# A nanobody against a coral phospholipase A2

A surface that sets aromatic rings beside positive charges poses a chemical problem: a binder must cover the rings without stranding the charges away from water. The target here, phospholipase A2 from stony corals (Scleractinia), presents such a site. All structures are computed, and every effect on binding is a judgement drawn from a modelled interface, not a measurement.

Target: MKGIFLVSLTILATALSFPSRKNQEKDALLEDVGQLMDKPHKFIRTERNLIQFHSMITCTTSLSSSYYIDYGCYCGYGGKGTPVDDTDRCCKVHDECYESIQNSDLCSFSSAVYWKKYKRLDDTCTGCADADGTCKRAICECDGAAARCFAETEHTYNEKYYNWQASC

Starting nanobody: EVQLVESGGGQVETGGSLRLSCQASGSISSIIDMAWFRQRPGKEREFVATIIIGNDKTTYGSSVKGRFTISRDNAKSTVYLQMNSLKPEDTAVYYCYADLIGGDSWGQGTQVTVSS

Co-folded model of the target and the binder:
């Protein structure tokens, strides 16, 4: 009886609940983040604000943020070459937004763009609550713009560009 | 405004240990988290360790994970960095850092020198 109960509960939960695409991808993202944290320092340095940016993406799109971790030439890891599509261009613009902050005196250290947590407006997907002209506000605006860009370009998202590293 | 004062730096041989302290004063209720950064000779300032105020979650840079431990004493408004198994490449000026609601604050730094 106990073994039948455990198997039935597990199968019924996964089959009947059909968790939303966002909920199911959230669990997959947590596994992917765990694997990324075993990799070189770049992914560790983005850990601090990954949850905030992830929350914006899952709020604005029908996809989880895991769809954007390793996409095209610019999404996730590093960046060079010509963006493969409009979604990849969103990532390139986001990288350039961070670089613009780093090339300014707005933040007190260059890795702040990966490290500092910012304050979001609770009733919005992408709104920012830090004072205008501050380091945290600028970082939040970069992330918000990228999340909105992902939503605007979602209709052209192509899964063939996921894990796309050979042709950049 | 928050002021940060580091102490505990010094000279130690390879394999040795040091414990850094950082005392916070002023508007300490505005502190979101505390961290240690370091600047090695000729390098940019790099992340070492952080602790989130409120839940005490800690995160470490990959070069120090397993050797360094960040901790805090809430009663004394003090954050510590226990540095074990020190190597010559750990030689740096170590900075205490506070992330604040309205900005941030840096300490003056304390020198750690690890000799062969």
């Amino acid at each position: 009886m106990k073994g039948i109960f455990l198997v039935s509960l597990t199968i019924l939960a996964t089959a009947l609940s059909f968790p939303s695409r966002k909920n199911q991808e959230k669990d997959a993202l947590l596994e992917d983040v765990g694997q990324l944290m075993d990799k070189p320092h770049k992914f560790i340095r983005t850990e601090r604000n990954l949850i905030q940016f992830h929350s914006m993406i899952t709020c604005t799109t029908s996809l989880s943020s895991s769809y954007y971790i390793d996409y095209g030439c610019y999404c996730g890891y590093g960046g060079k070459g010509t963006p493969v599509d409009d979604t990849d261009r969103c990532c390139k613009v986001h990288d350039e937004c961070y670089e613009s902050i780093q090339n300014s005196d707005l933040c007190s250290f260059s890795s702040a763009v990966y490290w500092k947590k910012y304050k979001r407006l609770d009733d919005t997907c992408t709104g920012c609550a830090d004072a205008d002209g501050t380091c945290k506000r600028a970082i939040c605006e970069c992330d918000g713009a990228a999340a909105r860009c992902f939503a605007e370009t979602e209709h052209t998202y192509n899964e063939k560009y996921y894990n796309w590293q050979a042709s950049c | 405004e928050v002021q940060l004062v580091e102490s505990g730096g010094g000279q130690v041989e390879t394999g040795g240990s040091l414990r850094l302290s950082c005392q916070a004063s002023g508007s300490i209720s505005s502190i979101i988290d505390m961290a240690w950064f370091r600047q090695r000779p000729g390098k940019e300032r790099e992340f070492v360790a952080t602790i989130i105020i409120g839940n005490d979650k800690t995160t470490y840079g990959s070069s120090v994970k397993g050797r360094f431990t960040i901790s805090r004493d809430n009663a004394k408004s003090t954050v510590y960095l226990q540095m074990n198994s020190l190597k010559p490449e750990d030689t740096a000026v170590y900075y205490c850092y506070a992330d604040l609601i309205g900005g941030d604050s840096w300490g003056q730094g304390t020198q750690v020198t690890v000799s062969s």

Residues are numbered sequentially along each chain, without an antibody numbering scheme. Each round alters the current lead, initially the starting nanobody, and is compared with it.

## The CDR loops and the basic residues

Round 1. What do Asp33Glu and Asp104Ser do to binding?

Prediction: They impair it severely. In the current lead, CDR1 Asp33 forms a salt bridge with target Arg48, while CDR3 Asp104 bridges to target Lys116 and hydrogen-bonds to target Ser108. The variant cannot be placed reliably. Glutamate keeps its charge and serine does not, so Asp104Ser is the likelier cause.

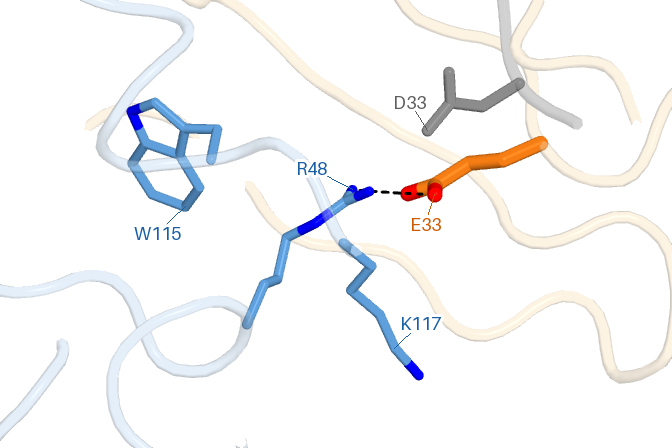
Asp33Glu near target Arg48, Trp115 and Lys117, with the old side chain gray, the new one orange and target residues blue. The close-ups each come from a single predicted structure, whose polar contacts are dashed; the text counts only contacts that most of the models share.

Round 2. Are Ile52Trp, Tyr97Val and Leu100Ala tolerated without loss of affinity?

Prediction: No, much affinity is lost, and the binding geometry becomes uncertain. CDR2 Ile52 only grazes target Lys117, and Leu100 hydrogen-bonds to target Lys136 through its backbone, which alanine shares. CDR3 Tyr97, however, rests against target Phe109 and Trp115 and hydrogen-bonds to Lys116. Valine lacks both ring and hydroxyl, a plausible cause, though bulky Trp52 may contribute.

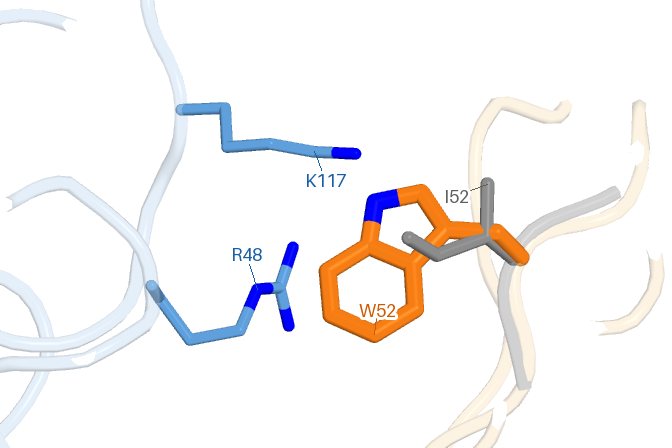
Ile52Trp overlaid on the current lead's pose, near target Arg48 and Lys117.

Round 3. With Asp99Ala and Leu100Ile, does the binder become less sticky?

Prediction: Yes, far less, with no dependable pose. CDR3 Asp99 pairs with two target lysines, Lys116 and Lys136, and alanine can pair with neither. That probably matters more than reshaping the side chain of Leu100, whose hydrogen bond uses the backbone.

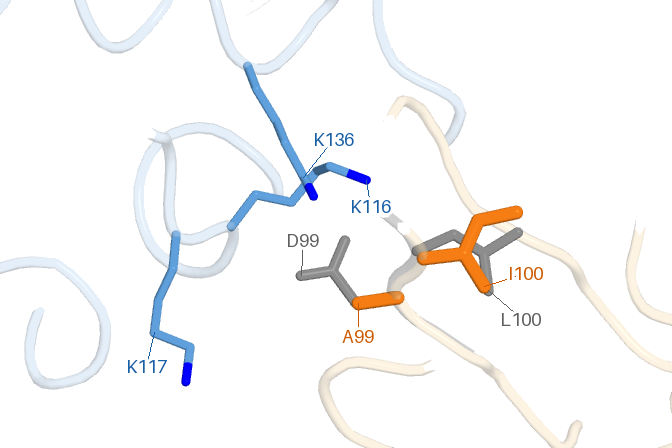
Asp99Ala and Leu100Ile overlaid on the current lead's pose, near target Lys116, Lys117 and Lys136.

## Around the target's Trp115

Round 4. In what direction, if any, do Asp33Glu and Lys57Ala move binding?

Prediction: Sharply upward, and both swaps enter the current lead. One carbon longer than aspartate, Glu33 keeps the salt bridge to target Arg48 and also lies against target Trp115. CDR2 position 57 makes no lasting contact either way, though removing a positive charge may help near a basic site. The credit cannot be divided, but the result points further toward Asp104Ser in round 1.

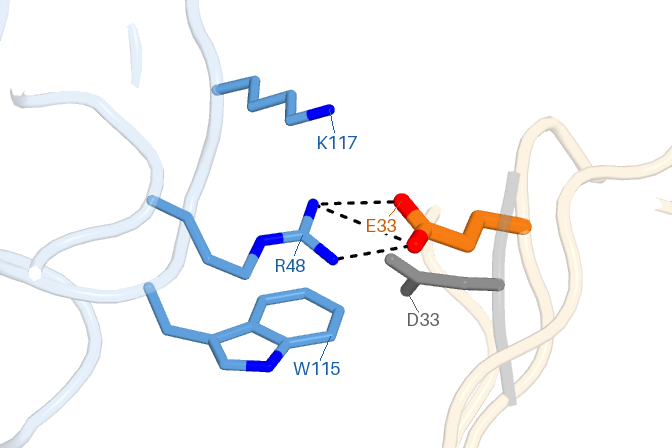
Asp33Glu beside target Arg48, Trp115 and Lys117.

Round 5. How do Ile32Leu, Tyr97Leu and Asp99Phe look for binding?

Prediction: Very poor; the model finds no convincing complex. CDR1 Ile32 merely brushes target Lys136. The other swaps remove Tyr97's ring from target Phe109 and Trp115, its hydrogen bond to Lys116, and both of Asp99's salt bridges. Hydrophobic bulk seems a poor substitute for these contacts.

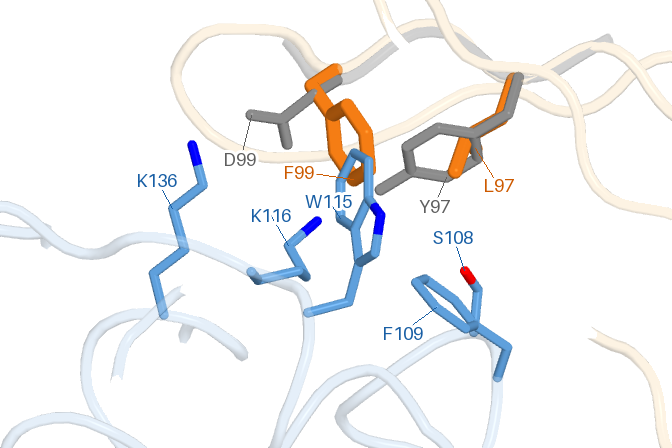
Asp99Phe and Tyr97Leu overlaid on the current lead's pose, near target Phe109, Trp115, Lys116 and Lys136.

Round 6. What do Thr50Val, Leu100Phe and Ile101Ala do to binding?

Prediction: They enhance it, and all three are carried forward. CDR2 Thr50 only skims target Arg48 and Trp115, whereas valine, with a methyl replacing the hydroxyl, settles against the Trp115 ring. In CDR3, position 100 now only grazes target Lys136, with either side chain, and Ala101 gains light contact with target Asp130 and Lys136. Better nonpolar packing may contribute, but no swap is isolated.

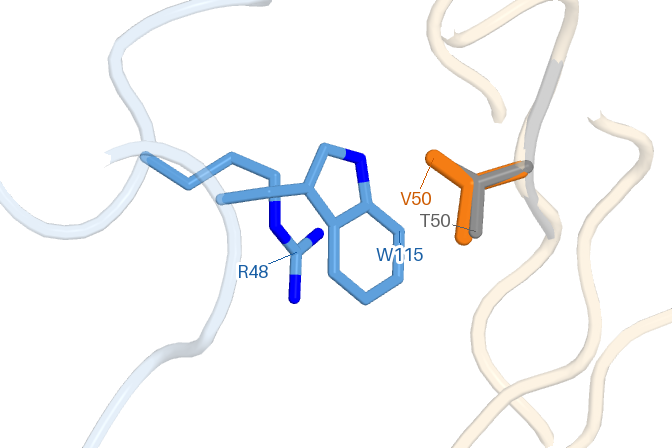
Thr50Val near target Arg48 and Trp115, with the previous binder overlaid on the new pose.

Round 7. Are Tyr97Phe, Phe100Leu and Gly103Lys tolerated without loss of affinity?

Prediction: No, affinity falls. Phe97 keeps the ring contacts with target Phe109 and Trp115 but has no hydroxyl to bond with Lys116. Lys103 loses glycine's slight contact with target Lys116 and adds positive charge, while Leu100 still brushes Lys136. Binder Asp104 gains packing against target Ser108, apparently too little to compensate.

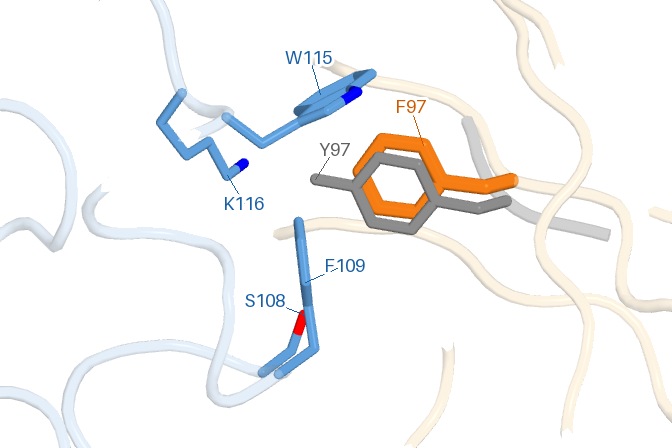
Tyr97Phe among target Ser108, Phe109, Trp115 and Lys116.

Round 8. With Ile32Met, Glu33Gln and Phe100Tyr, does the binder become less sticky?

Prediction: Yes, much less, and its placement is doubtful. Ile32 and Phe100 sit at the fringe, just reaching target Lys136. Glutamine resembles Glu33 in shape but cannot form its salt bridge with target Arg48, suggesting that charge matters here as well as reach.

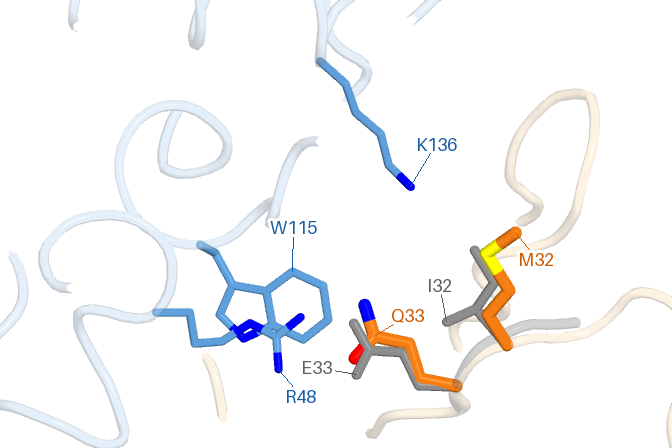
Glu33Gln and Ile32Met overlaid on the current lead's pose, near target Arg48, Trp115 and Lys136.

## CDR3 and the target's lysines

Round 9. Which way, if any, do Thr59Trp, Phe100Arg and Asp104Trp move binding?

Prediction: Steeply downward, leaving no trustworthy pose. CDR2 Thr59 has no stable contact to lose. Trp104 cannot reproduce aspartate's bonding to target Ser108 and Lys116, and Arg100 puts a positive charge where phenylalanine brushed target Lys136. Lost attraction, repulsion and crowding could all contribute.

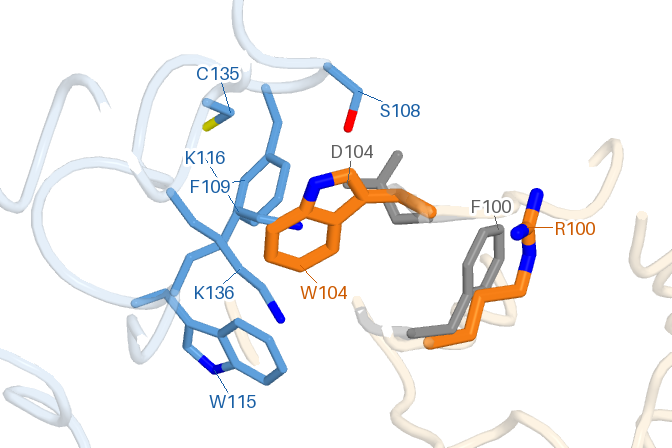
Asp104Trp and Phe100Arg overlaid on the current lead's pose, near target Ser108, Phe109, Lys116 and Lys136.

Round 10. How do Asp99Gly, Phe100Gln and Gly103Lys look for binding?

Prediction: Binding deteriorates greatly, and no clear docking emerges. Glycine removes Asp99's bridges to target Lys116 and Lys136 and may loosen the loop. Lys103 adds a like charge near Lys116, while Gln100 replaces only a marginal contact. The loop probably no longer complements the lysines.

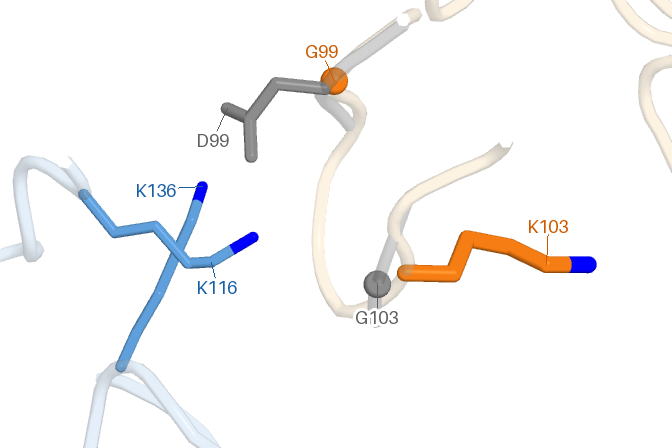
Asp99Gly and Gly103Lys overlaid on the current lead's pose, near target Lys116 and Lys136.

Round 11. What do Tyr97Phe, Asp99Arg and Asp104Leu do to binding?

Prediction: They weaken it drastically, and the pose is unresolved. Binder Tyr97, Asp99 and Asp104 all bond to target Lys116. These swaps remove all three polar partners, and arginine would be expected to repel both that lysine and target Lys136.

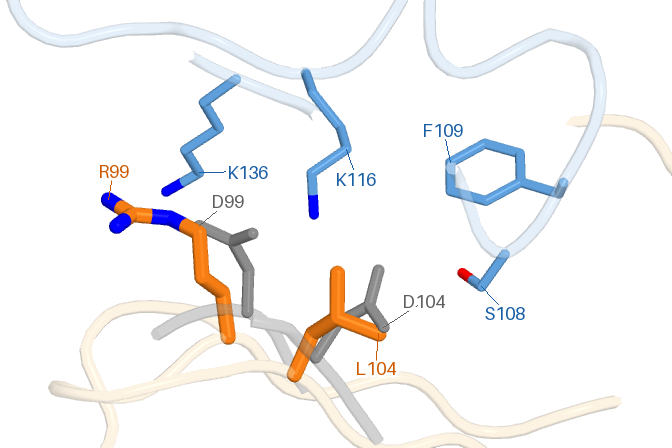
Asp104Leu and Asp99Arg overlaid on the current lead's pose, near target Ser108, Phe109, Lys116 and Lys136.

Round 12. Are Val50Thr and Ala101Arg tolerated without loss of affinity?

Prediction: Yes, affinity is about unchanged, and the current lead stays. Thr50 has only slight contact with target Trp115. Arg101 trades alanine's light contacts for a place near like-charged target Lys119. The pose shifts, and framework Glu44 loses its hydrogen bond to target Ser110. The contacts do not explain the even result, which cautions against crediting Val50 alone for round 6.

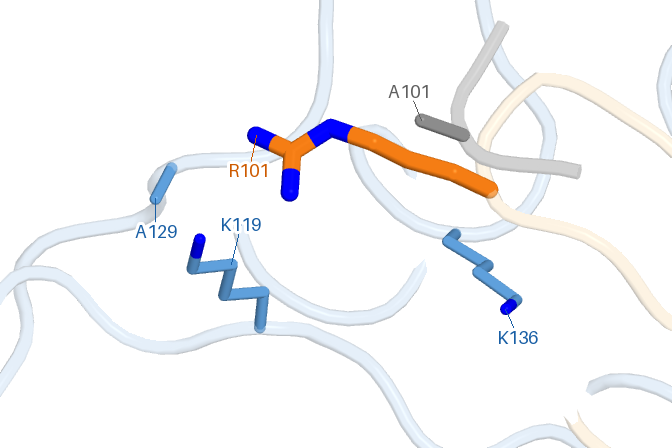
Ala101Arg near target Lys119, Ala129 and Lys136.

## The binder's acidic residues and CDR2 position 59

Round 13. With Thr59Val and Asp104Ser, does the binder become less sticky?

Prediction: Yes, far less, without a credible pose. Thr59 makes no persistent contact, and valine is similar in size. Serine gives up Asp104's salt bridge to target Lys116 and may fall short of Ser108. Together with round 1, this strongly implicates the loss of Asp104.

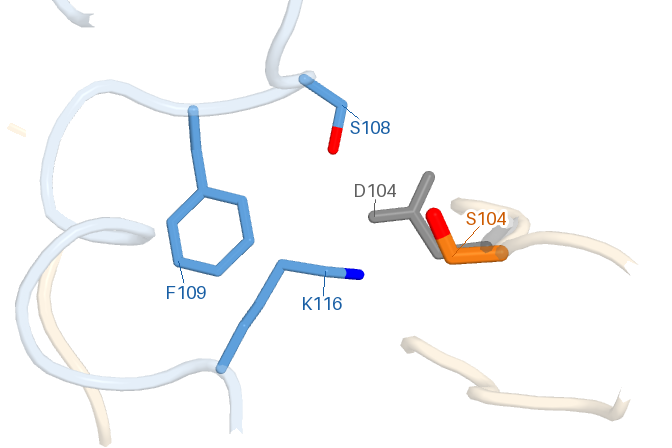
Asp104Ser overlaid on the current lead's pose, near target Ser108, Phe109 and Lys116.

Round 14. In what direction, if any, do Glu33Ile and Thr59Asp move binding?

Prediction: Far downward, with the binder's position undetermined. Isoleucine might cover target Trp115 but cannot pair with Arg48 as Glu33 does. A new acid at position 59, previously out of steady contact, does not appear to replace it.

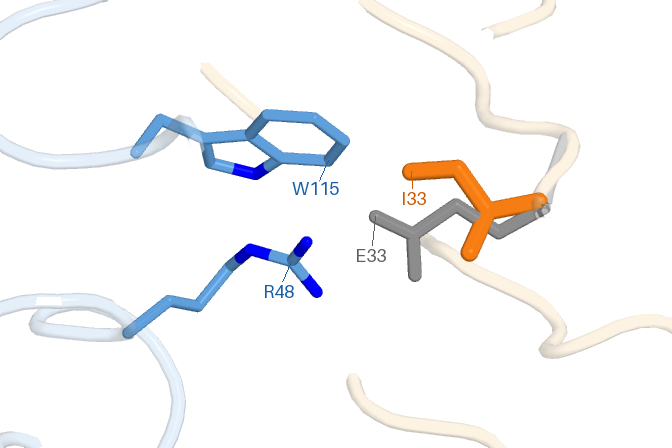
Glu33Ile overlaid on the current lead's pose, near target Arg48 and Trp115.

Round 15. How do Glu33Phe and Asp99Glu look for binding?

Prediction: Very unfavorable, and no arrangement is well supported. Phenylalanine forfeits the salt bridge to target Arg48. Glu99 keeps its charge, though its extra length might misplace it between target Lys116 and Lys136. Since other uncharged residues at 33 accompany similar predicted losses, Glu99 itself cannot be judged.

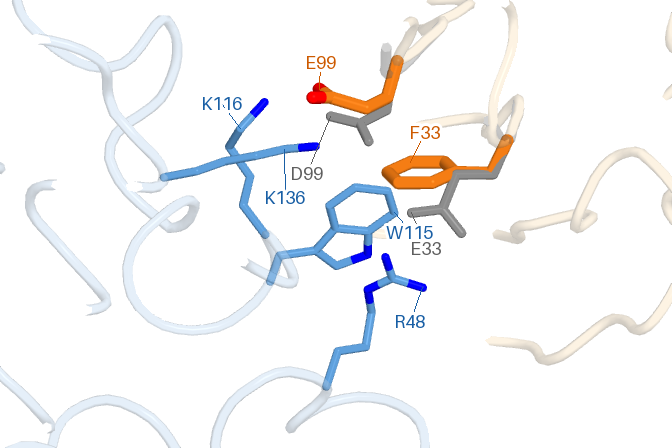
Glu33Phe and Asp99Glu overlaid on the current lead's pose, near target Arg48, Trp115, Lys116 and Lys136.

Round 16. What do Thr59Glu and Asp104Tyr do to binding?

Prediction: They impair it greatly. Glu59 gains salt bridges to target Arg48 and Lys117, where threonine had no steady contact. Tyr104 leans against target Ser108 but loses aspartate's hydrogen bond there and its bridge to Lys116. New salt bridges elsewhere apparently cannot make up for those of position 104's bonds.

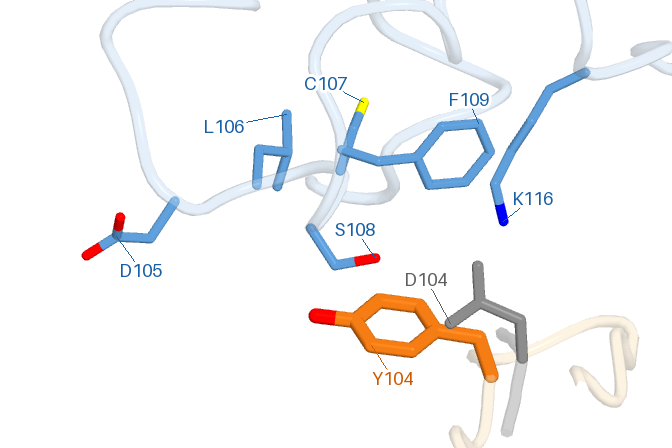
Asp104Tyr near target Leu106, Ser108, Phe109 and Lys116.

## The whole interface

The best design comes from round 6 and carries Asp33Glu, Thr50Val, Lys57Ala, Leu100Phe and Ile101Ala. It is predicted to bind far better than the starting nanobody, with moderate confidence in the modelled interface.

Final nanobody: EVQLVESGGGQVETGGSLRLSCQASGSISSIIEMAWFRQRPGKEREFVAVIIIGNDATTYGSSVKGRFTISRDNAKSTVYLQMNSLKPEDTAVYYCYADFAGGDSWGQGTQVTVSS

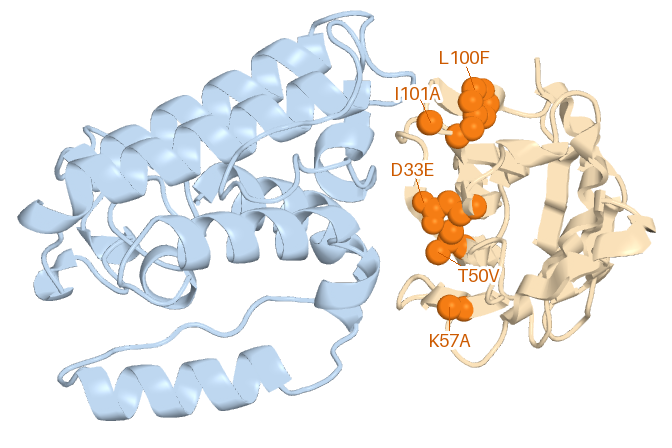
The final complex, with the target pale blue, the binder pale orange and side chains that differ from the start as orange spheres.

The predictions favor a nonpolar cover for target Phe109 and Trp115. Binder Ala35, Phe37, Phe47 and Trp106 supply much of it, though none is varied here. Tyrosine suits position 97, offering a ring to that patch and a hydroxyl to target Lys116. Valine fits at 50, although threonine can be tolerated.

Around the patch, the predictions favor well-placed acids: glutamate at binder position 33 for the target's helical Arg48, aspartate at 99 for Lys116 and Lys136, and aspartate at 104 for the loop residues Ser108 and Lys116. Binder positions 57, 100 and 101 make little contact, and the best design has nonpolar residues there. Above all, avoid removing the three acids or the ring at 97. Every variant that does so is predicted to bind far worse, although each carries other swaps too.